# Reshaping a nanobody against an acyl carrier protein

Our target was an acyl carrier protein from the Synechococcaceae, one of the small carriers that hold growing fatty acid chains. The site was a mostly helical face, and the binder was a nanobody. All the structures and outcomes I will describe came from computer prediction, and none from measurement.

Target sequence: MGESLPDKQELQDRLIEILHRISGADPSTIKPESLLMEDIGIDSLGFYEILIEADTSFGIRIKEEDLLKFRTVADIQSHLESLDIQPTHAETT

Starting nanobody: QVQLQESGGGVVGPGGSLRLACAFSGRNFTVSGAAWFRQTPGEERDFVAAIGSDGVTTSYGDFVEGRFTITRDNAKNTVNLQMNFLKPEDTADYYCAARIRRPGRPAKSYWGQGTQVTVSS

Co-folded model of the target and the binder:
Amino acid sequence: MGESLPDKQELQDRLIEILHRISGADPSTIKPESLLMEDIGIDSLGFYEILIEADTSFGIRIKEEDLLKFRTVADIQSHLESLDIQPTHAETT
Amino acid sequence: QVQLQESGGGVVGPGGSLRLACAFSGRNFTVSGAAWFRQTPGEERDFVAAIGSDGVTTSYGDFVEGRFTITRDNAKNTVNLQMNFLKPEDTADYYCAARIRRPGRPAKSYWGQGTQVTVSS
């Protein structure tokens, strides 16, 4: 099933939900400038949960090298938006 | 208290196969996501594989090149790593890790003690 990414607001809302599930942080406190580790409480293994959730929720495969560069929520969202230009190979086989 | 115990390591020749297992024990917990990492002495830990809570969504480090398969069995509370076509550069300590959720608390990361895999000619 080939699906395009949701619009920016829907993407942001779903990303906040993912971060809430991983960290337990209150969704109302999660902002684009929030630091993933210091403010939200994502530890090093939690970054790999983000990797899995991106695939599950958006069909997007994040590379480990890019994943480990993320500092803020906005970093994740910007990365997901940049991949919207590249096809995810959502063709049915 | 939740504990993770790896098993299945050992010595094998190039091209061989090994199956690692990670068993979770304890009470009142849910395994959110699980992963395998490996480390050689004096180097940083390398990501090997991860599997989501659905038991289907997986991700692998680039060096795996389709040779390893991560699976989980929620009924047995285990996560397994099938390793095929092993190479000498796969020699390392392999660590199981998981994000464990307890009621009313955020998930936390837990690590096993490691199991040695040695691939020698």
């Amino acid at each position: 099933m080939g699906e395009s990414l949701p619009d920016k607001q829907e993407l942001q809302d779903r990303l906040i939900e993912i971060l809430h599930r991983i960290s337990g942080a209150d969704p109302s406190t999660i902002k684009p400038e929030s630091l993933l580790m210091e403010d939200i409480g994502i530890d090093s293994l939690g970054f790999y949960e983000i990797l899995i959730e991106a695939d599950t929720s958006f069909g997007i495969r994040i590379k480990e090298e890019d994943l480990l560069k993320f500092r803020t929520v906005a970093d994740i969202q910007s990365h997901l938006e940049s991949l919207d230009i590249q096809p995810t190979h959502a063709e049915t086989t | 208290q939740v504990q993770l115990q790896e098993s299945g390591g050992g010595v094998v020749g190039p091209g061989g196969s090994l199956r690692l297992a990670c068993a979770f024990s304890g009470r009142n917990f849910t395994v959110s996501g699980a992963a395998w990492f490996r480390q050689t002495p004096g180097e940083e830990r390398d990501f090997v594989a991860a599997i989501g809570s659905d038991g289907v969504t997986t991700s692998y480090g680039d060096f795996v090149e389709g040779r390893f398969t991560i699976t989980r069995d929620n009924a047995k509370n285990t996560v397994n790593l099938q390793m095929n076509f092993l190479k000498p550069e796969d020699t390392a300590d392999y660590y199981c890790a998981a994000r464990i959720r307890r009621p009313g608390r955020p998930a936390k990361s837990y690590w096993g003690q490691g199991t040695q895999v040695t691939v020698s000619s």

Numbering ran sequentially along each chain, without an antibody scheme. On the target, Leu45, Tyr48, Leu51 and Ile52 formed a hydrophobic patch, with the acidic Asp43, Glu49, Glu53 and Asp55 around it and Arg21 and Ile22 on a neighbouring helix. The nanobody met this face with its three binding loops, CDR1 to CDR3, and with Phe37 and Phe47 from its framework. Each design was compared with the best so far, which I will call the template.

## The rim of the site: CDR1 and CDR2

Swapping in S32R, in CDR1, left an about equally good binder by prediction. Ser32 had hydrogen-bonded to the target's Glu49. Arginine made that a salt bridge and also reached the backbone of the target's Arg21, but the nanobody's Arg101 lost its own bond to that backbone. Gain and loss may have cancelled, and the template stayed.

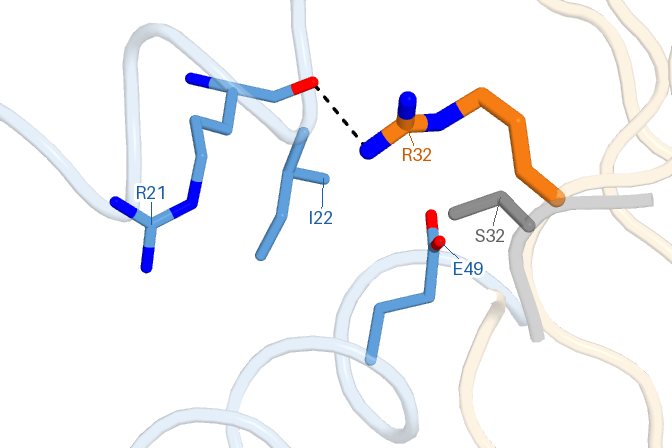
S32R beside the target's Arg21, Ile22 and Glu49, with the old side chain gray, the new one orange and target residues blue. Here and below, any dashes link polar atoms that lie close in one sampled model; the description keeps to bonds found in a majority of the models.

Predicted binding after D54E, in CDR2, was on par with the template's. Aspartate had only grazed the target's Thr56, and the longer glutamate found no lasting partner, so little seemed to be at stake here.

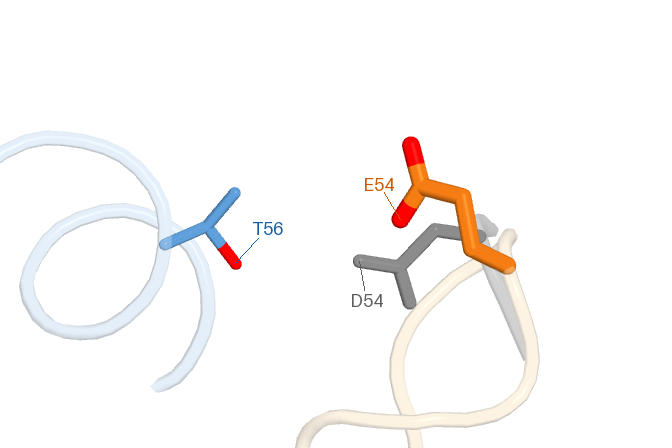
D54E near the target's Thr56.

The computed outcome of I51R, also in CDR2, was a loss of binding. The nanobody's Ile51 had made only marginal contact with the target's Ile52, yet with arginine no reliable complex emerged. Perhaps the isoleucine mattered more for supporting its own loop.

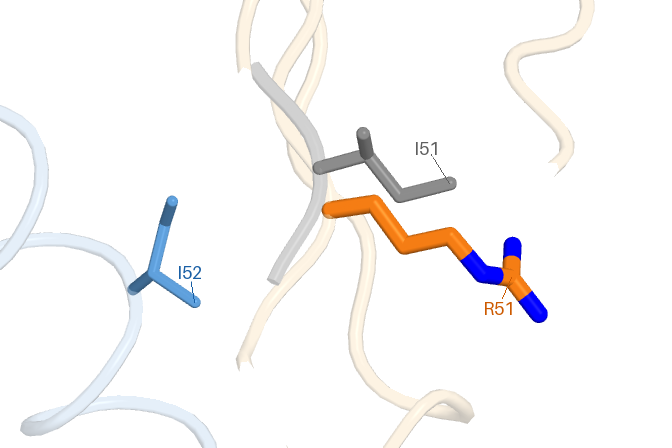
I51R near the target's Ile52.

Swapping in S32A left modelled binding about where it was. Alanine gave up the hydrogen bond to the target's Glu49 and merely brushed it, suggesting that the serine's bond had been worth little. We still had our starting template.

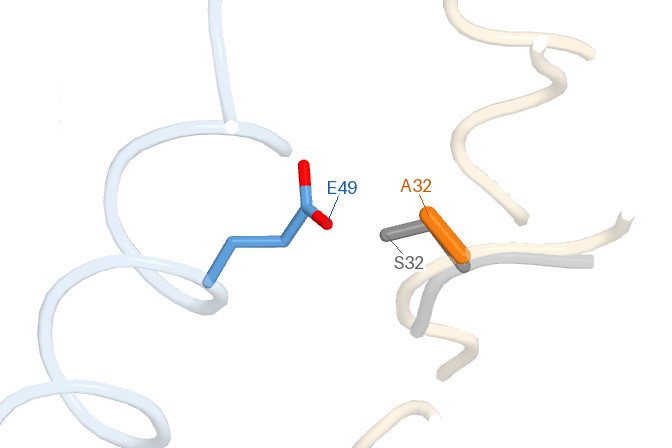
S32A beside the target's Glu49.

## Around the target's Leu45, Glu49 and Ile52

Predicted binding after A35W, in CDR1, was better than the template's. Alanine had scarcely reached the target's Leu45, whereas tryptophan lay against Leu45, Tyr48 and Glu49. The nanobody's Pro106 also came to rest on the target's Gly24. The broad ring probably filled spare room over the hydrophobic patch, and this design became the template.

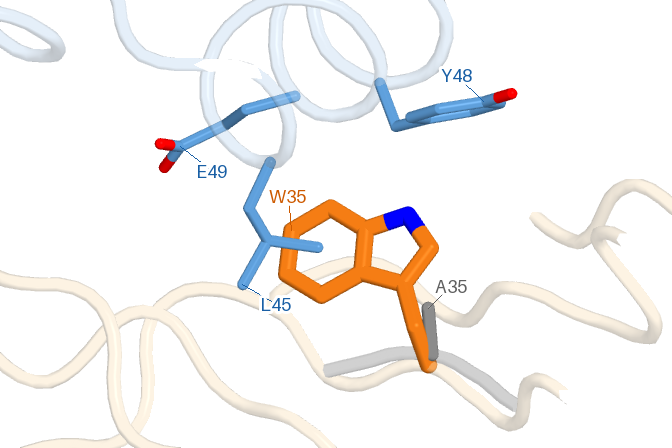
A35W with the target's Leu45, Tyr48 and Glu49.

The outcome of G33M, two residues earlier in CDR1, was a large predicted loss. Glycine had held no lasting contact with the target, and the methionine design could not be placed with confidence. That left no contacts to explain the result, though crowding in this template was one possibility.

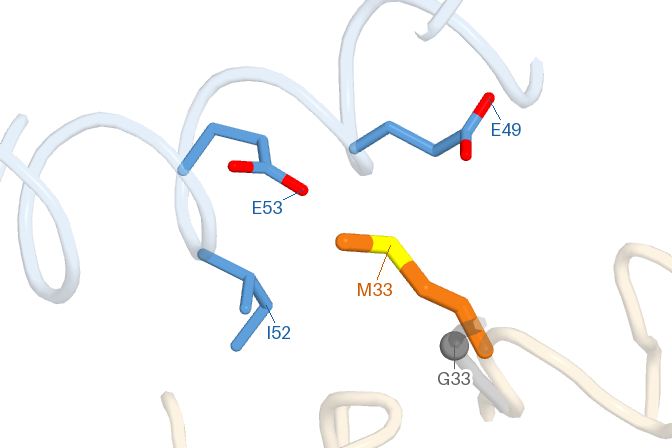
G33M with the target's Glu49, Ile52 and Glu53.

Swapping in R99Q, in CDR3, gave a binder expected to be far weaker. Arg99 had formed salt bridges to the target's Asp43 and Glu49, hydrogen-bonded to the backbone of Ile22 and leaned on Leu45. With glutamine there was no dependable pose. A shorter, neutral side chain presumably could not tie the two acids together.

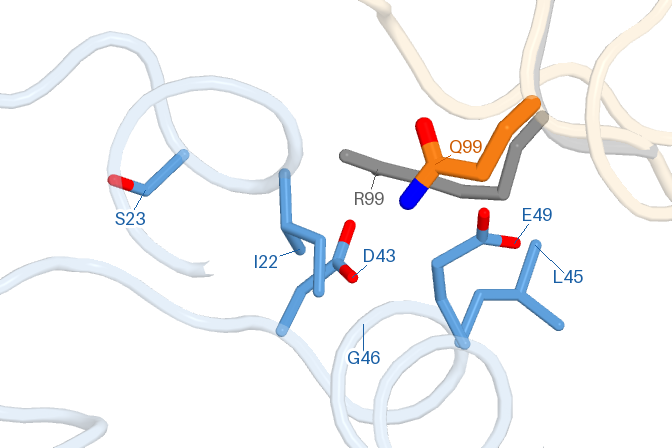
R99Q among the target's Ile22, Asp43, Leu45 and Glu49.

Modelled binding after G52V, in CDR2, was worse than the template's. Glycine had just skimmed the target's Ile52. Valine pressed on Ile52 and Glu49, but the whole nanobody shifted. Its Ser109 gained a backbone hydrogen bond to the target's Asp43, while its Ser32 let go of Glu49 and its Phe47 left Tyr48 and Glu64. The added bulk apparently pushed the binder off its seat.

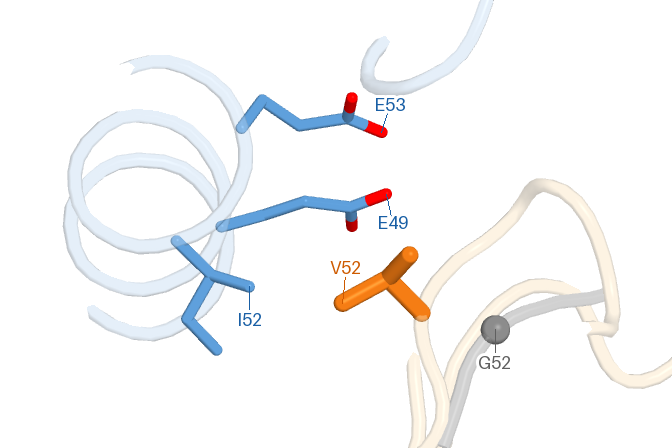
G52V with the target's Glu49, Ile52 and Glu53, the old binder laid onto the new pose.

The computed outcome of S32R, now alongside Trp35, was a gain in binding. As before, arginine replaced the serine's hydrogen bond to the target's Glu49 with a salt bridge and bonded to the backbone of Arg21. This time it also packed against Arg21, and the nanobody's Trp35 extended its contact to the target's Ile52. The worth of a replacement evidently depended on its neighbours. The template now carried Arg32 and Trp35.

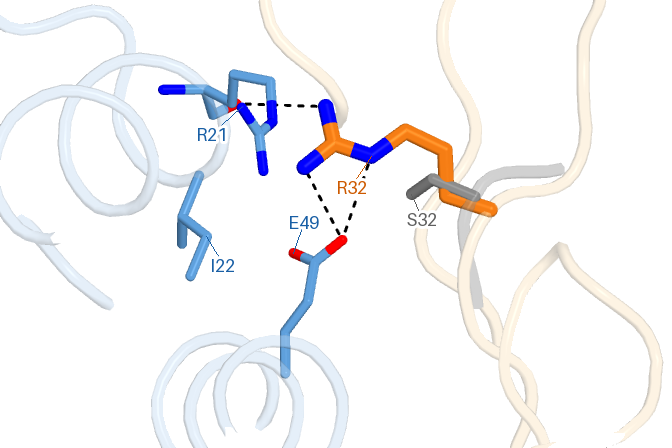
S32R with the target's Arg21, Ile22 and Glu49.

Swapping in W35M+A98Y left a weaker binder by prediction. Methionine kept the target's Leu45 and Tyr48 but dropped the tryptophan's contacts with Glu49 and Ile52. In CDR3, Ala98 had grazed Leu45, while tyrosine touched nothing consistently. The nanobody's Arg32 gained a salt bridge to the target's Glu53 but lost the Arg21 backbone, its Thr57 lost a hydrogen bond to Thr56, and its Asp62 approached the target's like-charged Glu65. We could not divide the blame between the two replacements.

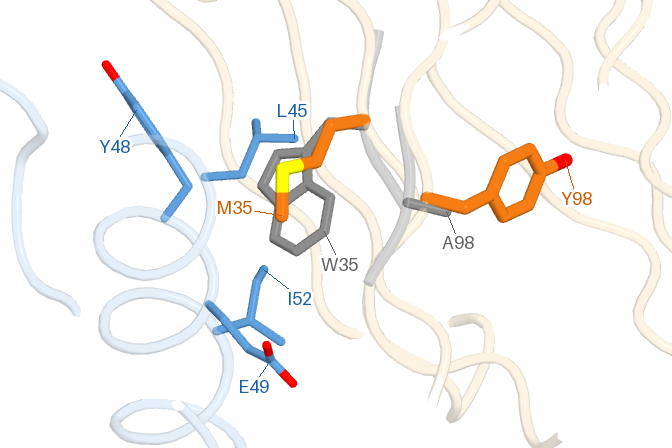
W35M+A98Y with the target's Leu45, Tyr48, Glu49 and Ile52.

Predicted binding after G33M, this time with Arg32 present, was far worse than the template's. Methionine packed on the target's Glu49 and Ile52, which glycine had only brushed. However, the nanobody's Trp35 lost Ile52, and its Thr57 came away from the target's Asp55. Two large side chains seemed to be competing for one surface.

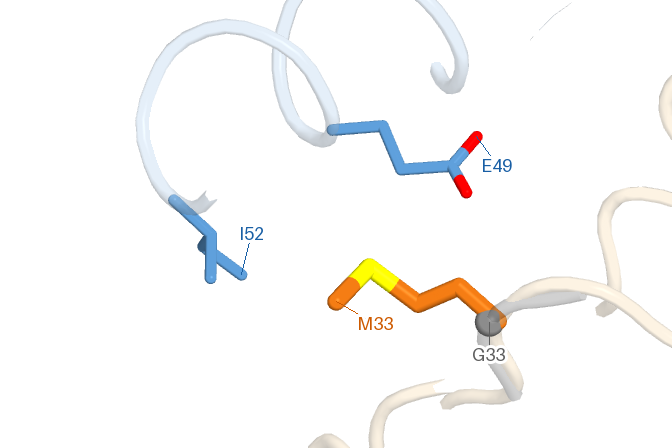
G33M with the target's Glu49 and Ile52, the old binder laid onto the new pose.

## The flanks: contacts from all three loops

The modelled outcome of G52F+A107T was a large loss of binding. The nanobody's Gly52 had sat lightly against the target's Ile52, and Ala107, in CDR3, against Ile22. Together, the larger residues yielded no trustworthy complex. Given the valine result, crowding at position 52 was a reasonable suspect, but the threonine was never tested alone.

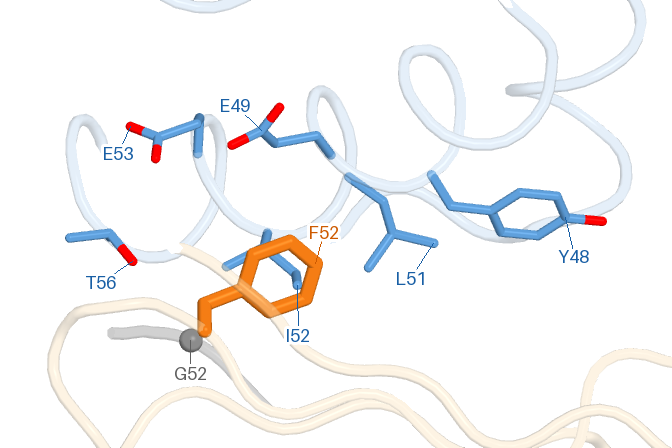
G52F amid the target's Tyr48, Glu49, Ile52 and Thr56, the variant laid onto the earlier design's pose.

Swapping in R32K gave a binder predicted to be weaker. Lysine kept the positive charge but hardly reached the target's Glu49, and both contacts with Arg21 disappeared. Arginine's longer reach and forked, hydrogen-bonding tip probably let it span the two where lysine could not.

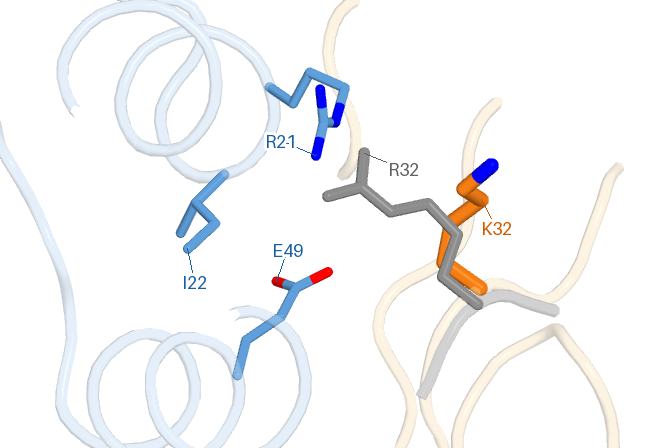
R32K with the target's Arg21, Ile22 and Glu49.

Computed binding after I51G+T57S, both in CDR2, was far below the template's. Glycine lost the isoleucine's slight contact with the target's Ile52. Thr57 had packed on the target's Asp55 and hydrogen-bonded to Thr56, whereas serine only skimmed Thr56. Removing side-chain bulk may have loosened the loop, although either replacement could have been responsible.

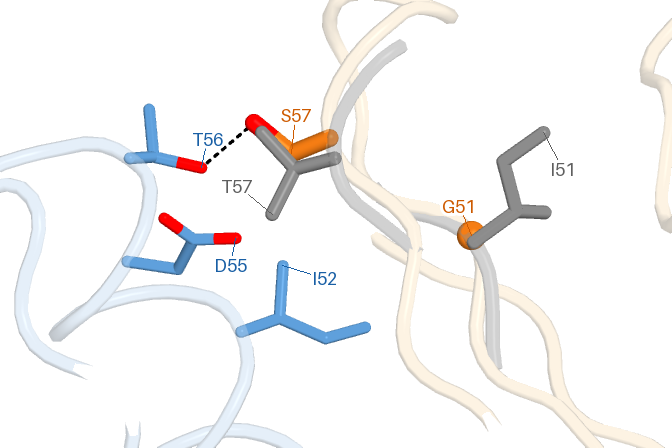
I51G+T57S with the target's Ile52, Asp55 and Thr56.

The outcome of S109H, in CDR3, was a steep predicted loss. Serine had hydrogen-bonded to the target's Asp43 while tucked against Leu45. The histidine design had no convincing pose, possibly because its ring could not fit where the small hydroxyl had.

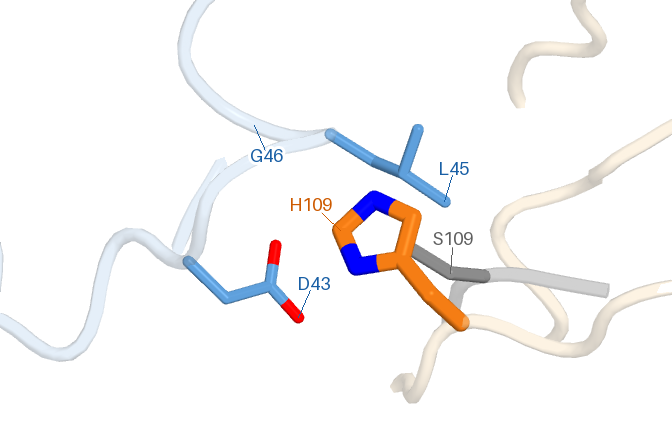
S109H with the target's Asp43, Leu45 and Gly46.

## The target's Glu49 and its neighbours

Swapping in R99Y left a far weaker binder by prediction, with no reliable placement. Tyrosine offered bulk and a hydroxyl, but no charge to replace the arginine's salt bridges with the target's Asp43 and Glu49. Like glutamine, it suggested that this acidic corner needed a long, positive partner.

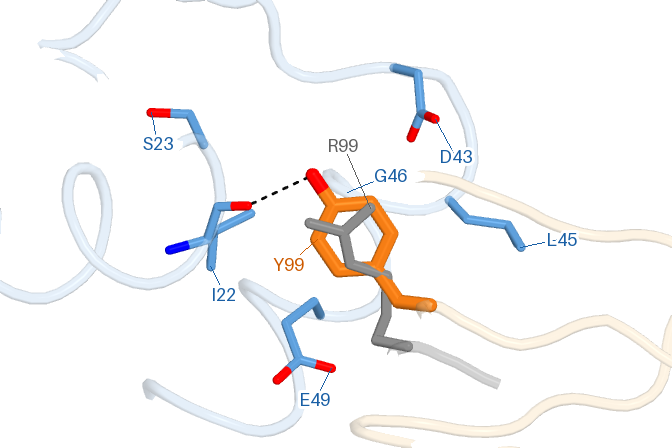
R99Y among the target's Ile22, Asp43, Leu45 and Glu49.

Modelled binding after G33N was worse than the template's. Where glycine had made only glancing contacts, asparagine hydrogen-bonded to the target's Glu49 and Glu53 and packed on Ile52. But the nanobody's Arg32 lost both its salt bridge to Glu49 and its bond to the Arg21 backbone, and its Thr57 lost the bond to Thr56. The new bonds apparently displaced more valuable ones.

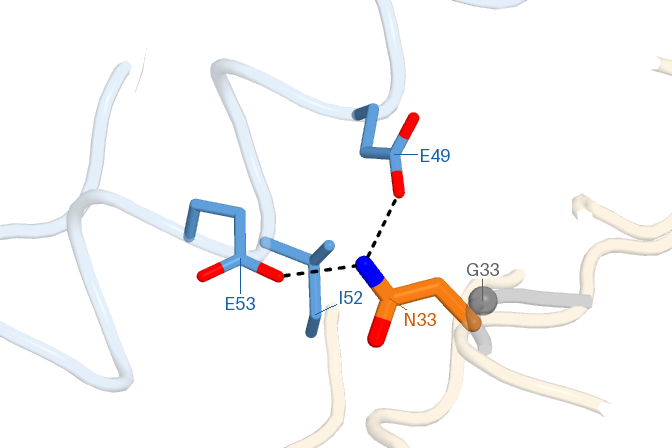
G33N with the target's Glu49, Ile52 and Glu53.

The predicted outcome of G33M+W35A was a large gain in binding. Alanine withdrew to a faint contact with the target's Leu45, while methionine, in place of the marginal glycine, covered Leu45, Tyr48, Glu49 and Ile52. Those were exactly the residues the tryptophan had covered. Methionine had fared badly twice beside Trp35, and Arg32 with Ala35 but no methionine had only matched the start. The gain therefore seemed to come from Met33 once it had room, and this design became the template.

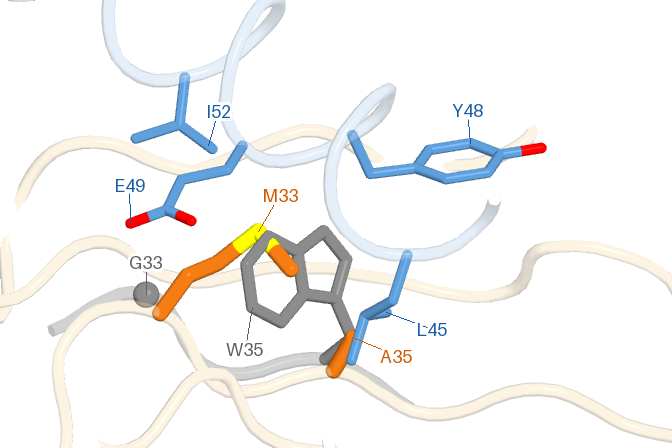
G33M+W35A with the target's Leu45, Tyr48, Glu49 and Ile52.

## What this target wanted

That design was the best overall. It differed from the start only by S32R+G33M, had a confidently modelled interface, and was predicted to bind far better.

Final nanobody: QVQLQESGGGVVGPGGSLRLACAFSGRNFTVRMAAWFRQTPGEERDFVAAIGSDGVTTSYGDFVEGRFTITRDNAKNTVNLQMNFLKPEDTADYYCAARIRRPGRPAKSYWGQGTQVTVSS

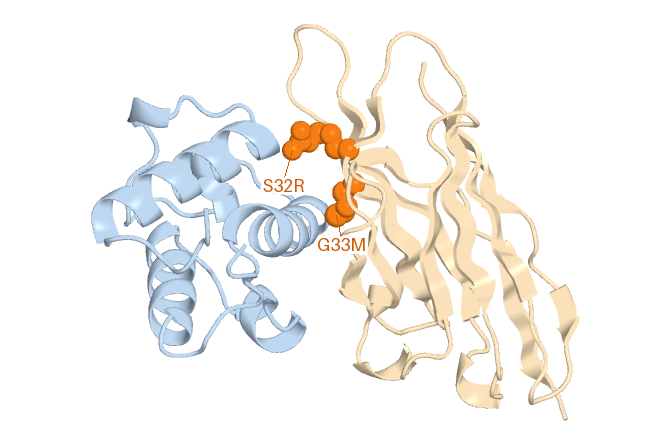
The whole final complex, target in pale blue and nanobody in pale orange, with the side chains that differ from the start as orange spheres.

The predictions favored one large hydrophobic side chain from CDR1 over the target's Leu45, Tyr48 and Ile52, best supplied by Met33 with a small alanine at 35. The nanobody's Phe37, Phe47, Ala50, Ala97 and Trp111 completed the packing, though none was varied.

At the acidic edge, they favored Arg99 bridging the target's Asp43 and Glu49, and a small Ser109 bonding to Asp43. Arginine was preferred to lysine at 32 and kept its salt bridge to Glu49 in the final design, although it then sat near the like charge of the target's Arg21. In CDR2, they favored keeping Ile51, Gly52 and Thr57, the threonine on the evidence of a paired replacement only.

They argued against bulk at both 33 and 35 together, enlarging Gly52 or Ser109, removing the charge at 99, and adding hydrogen bonds at the expense of established contacts.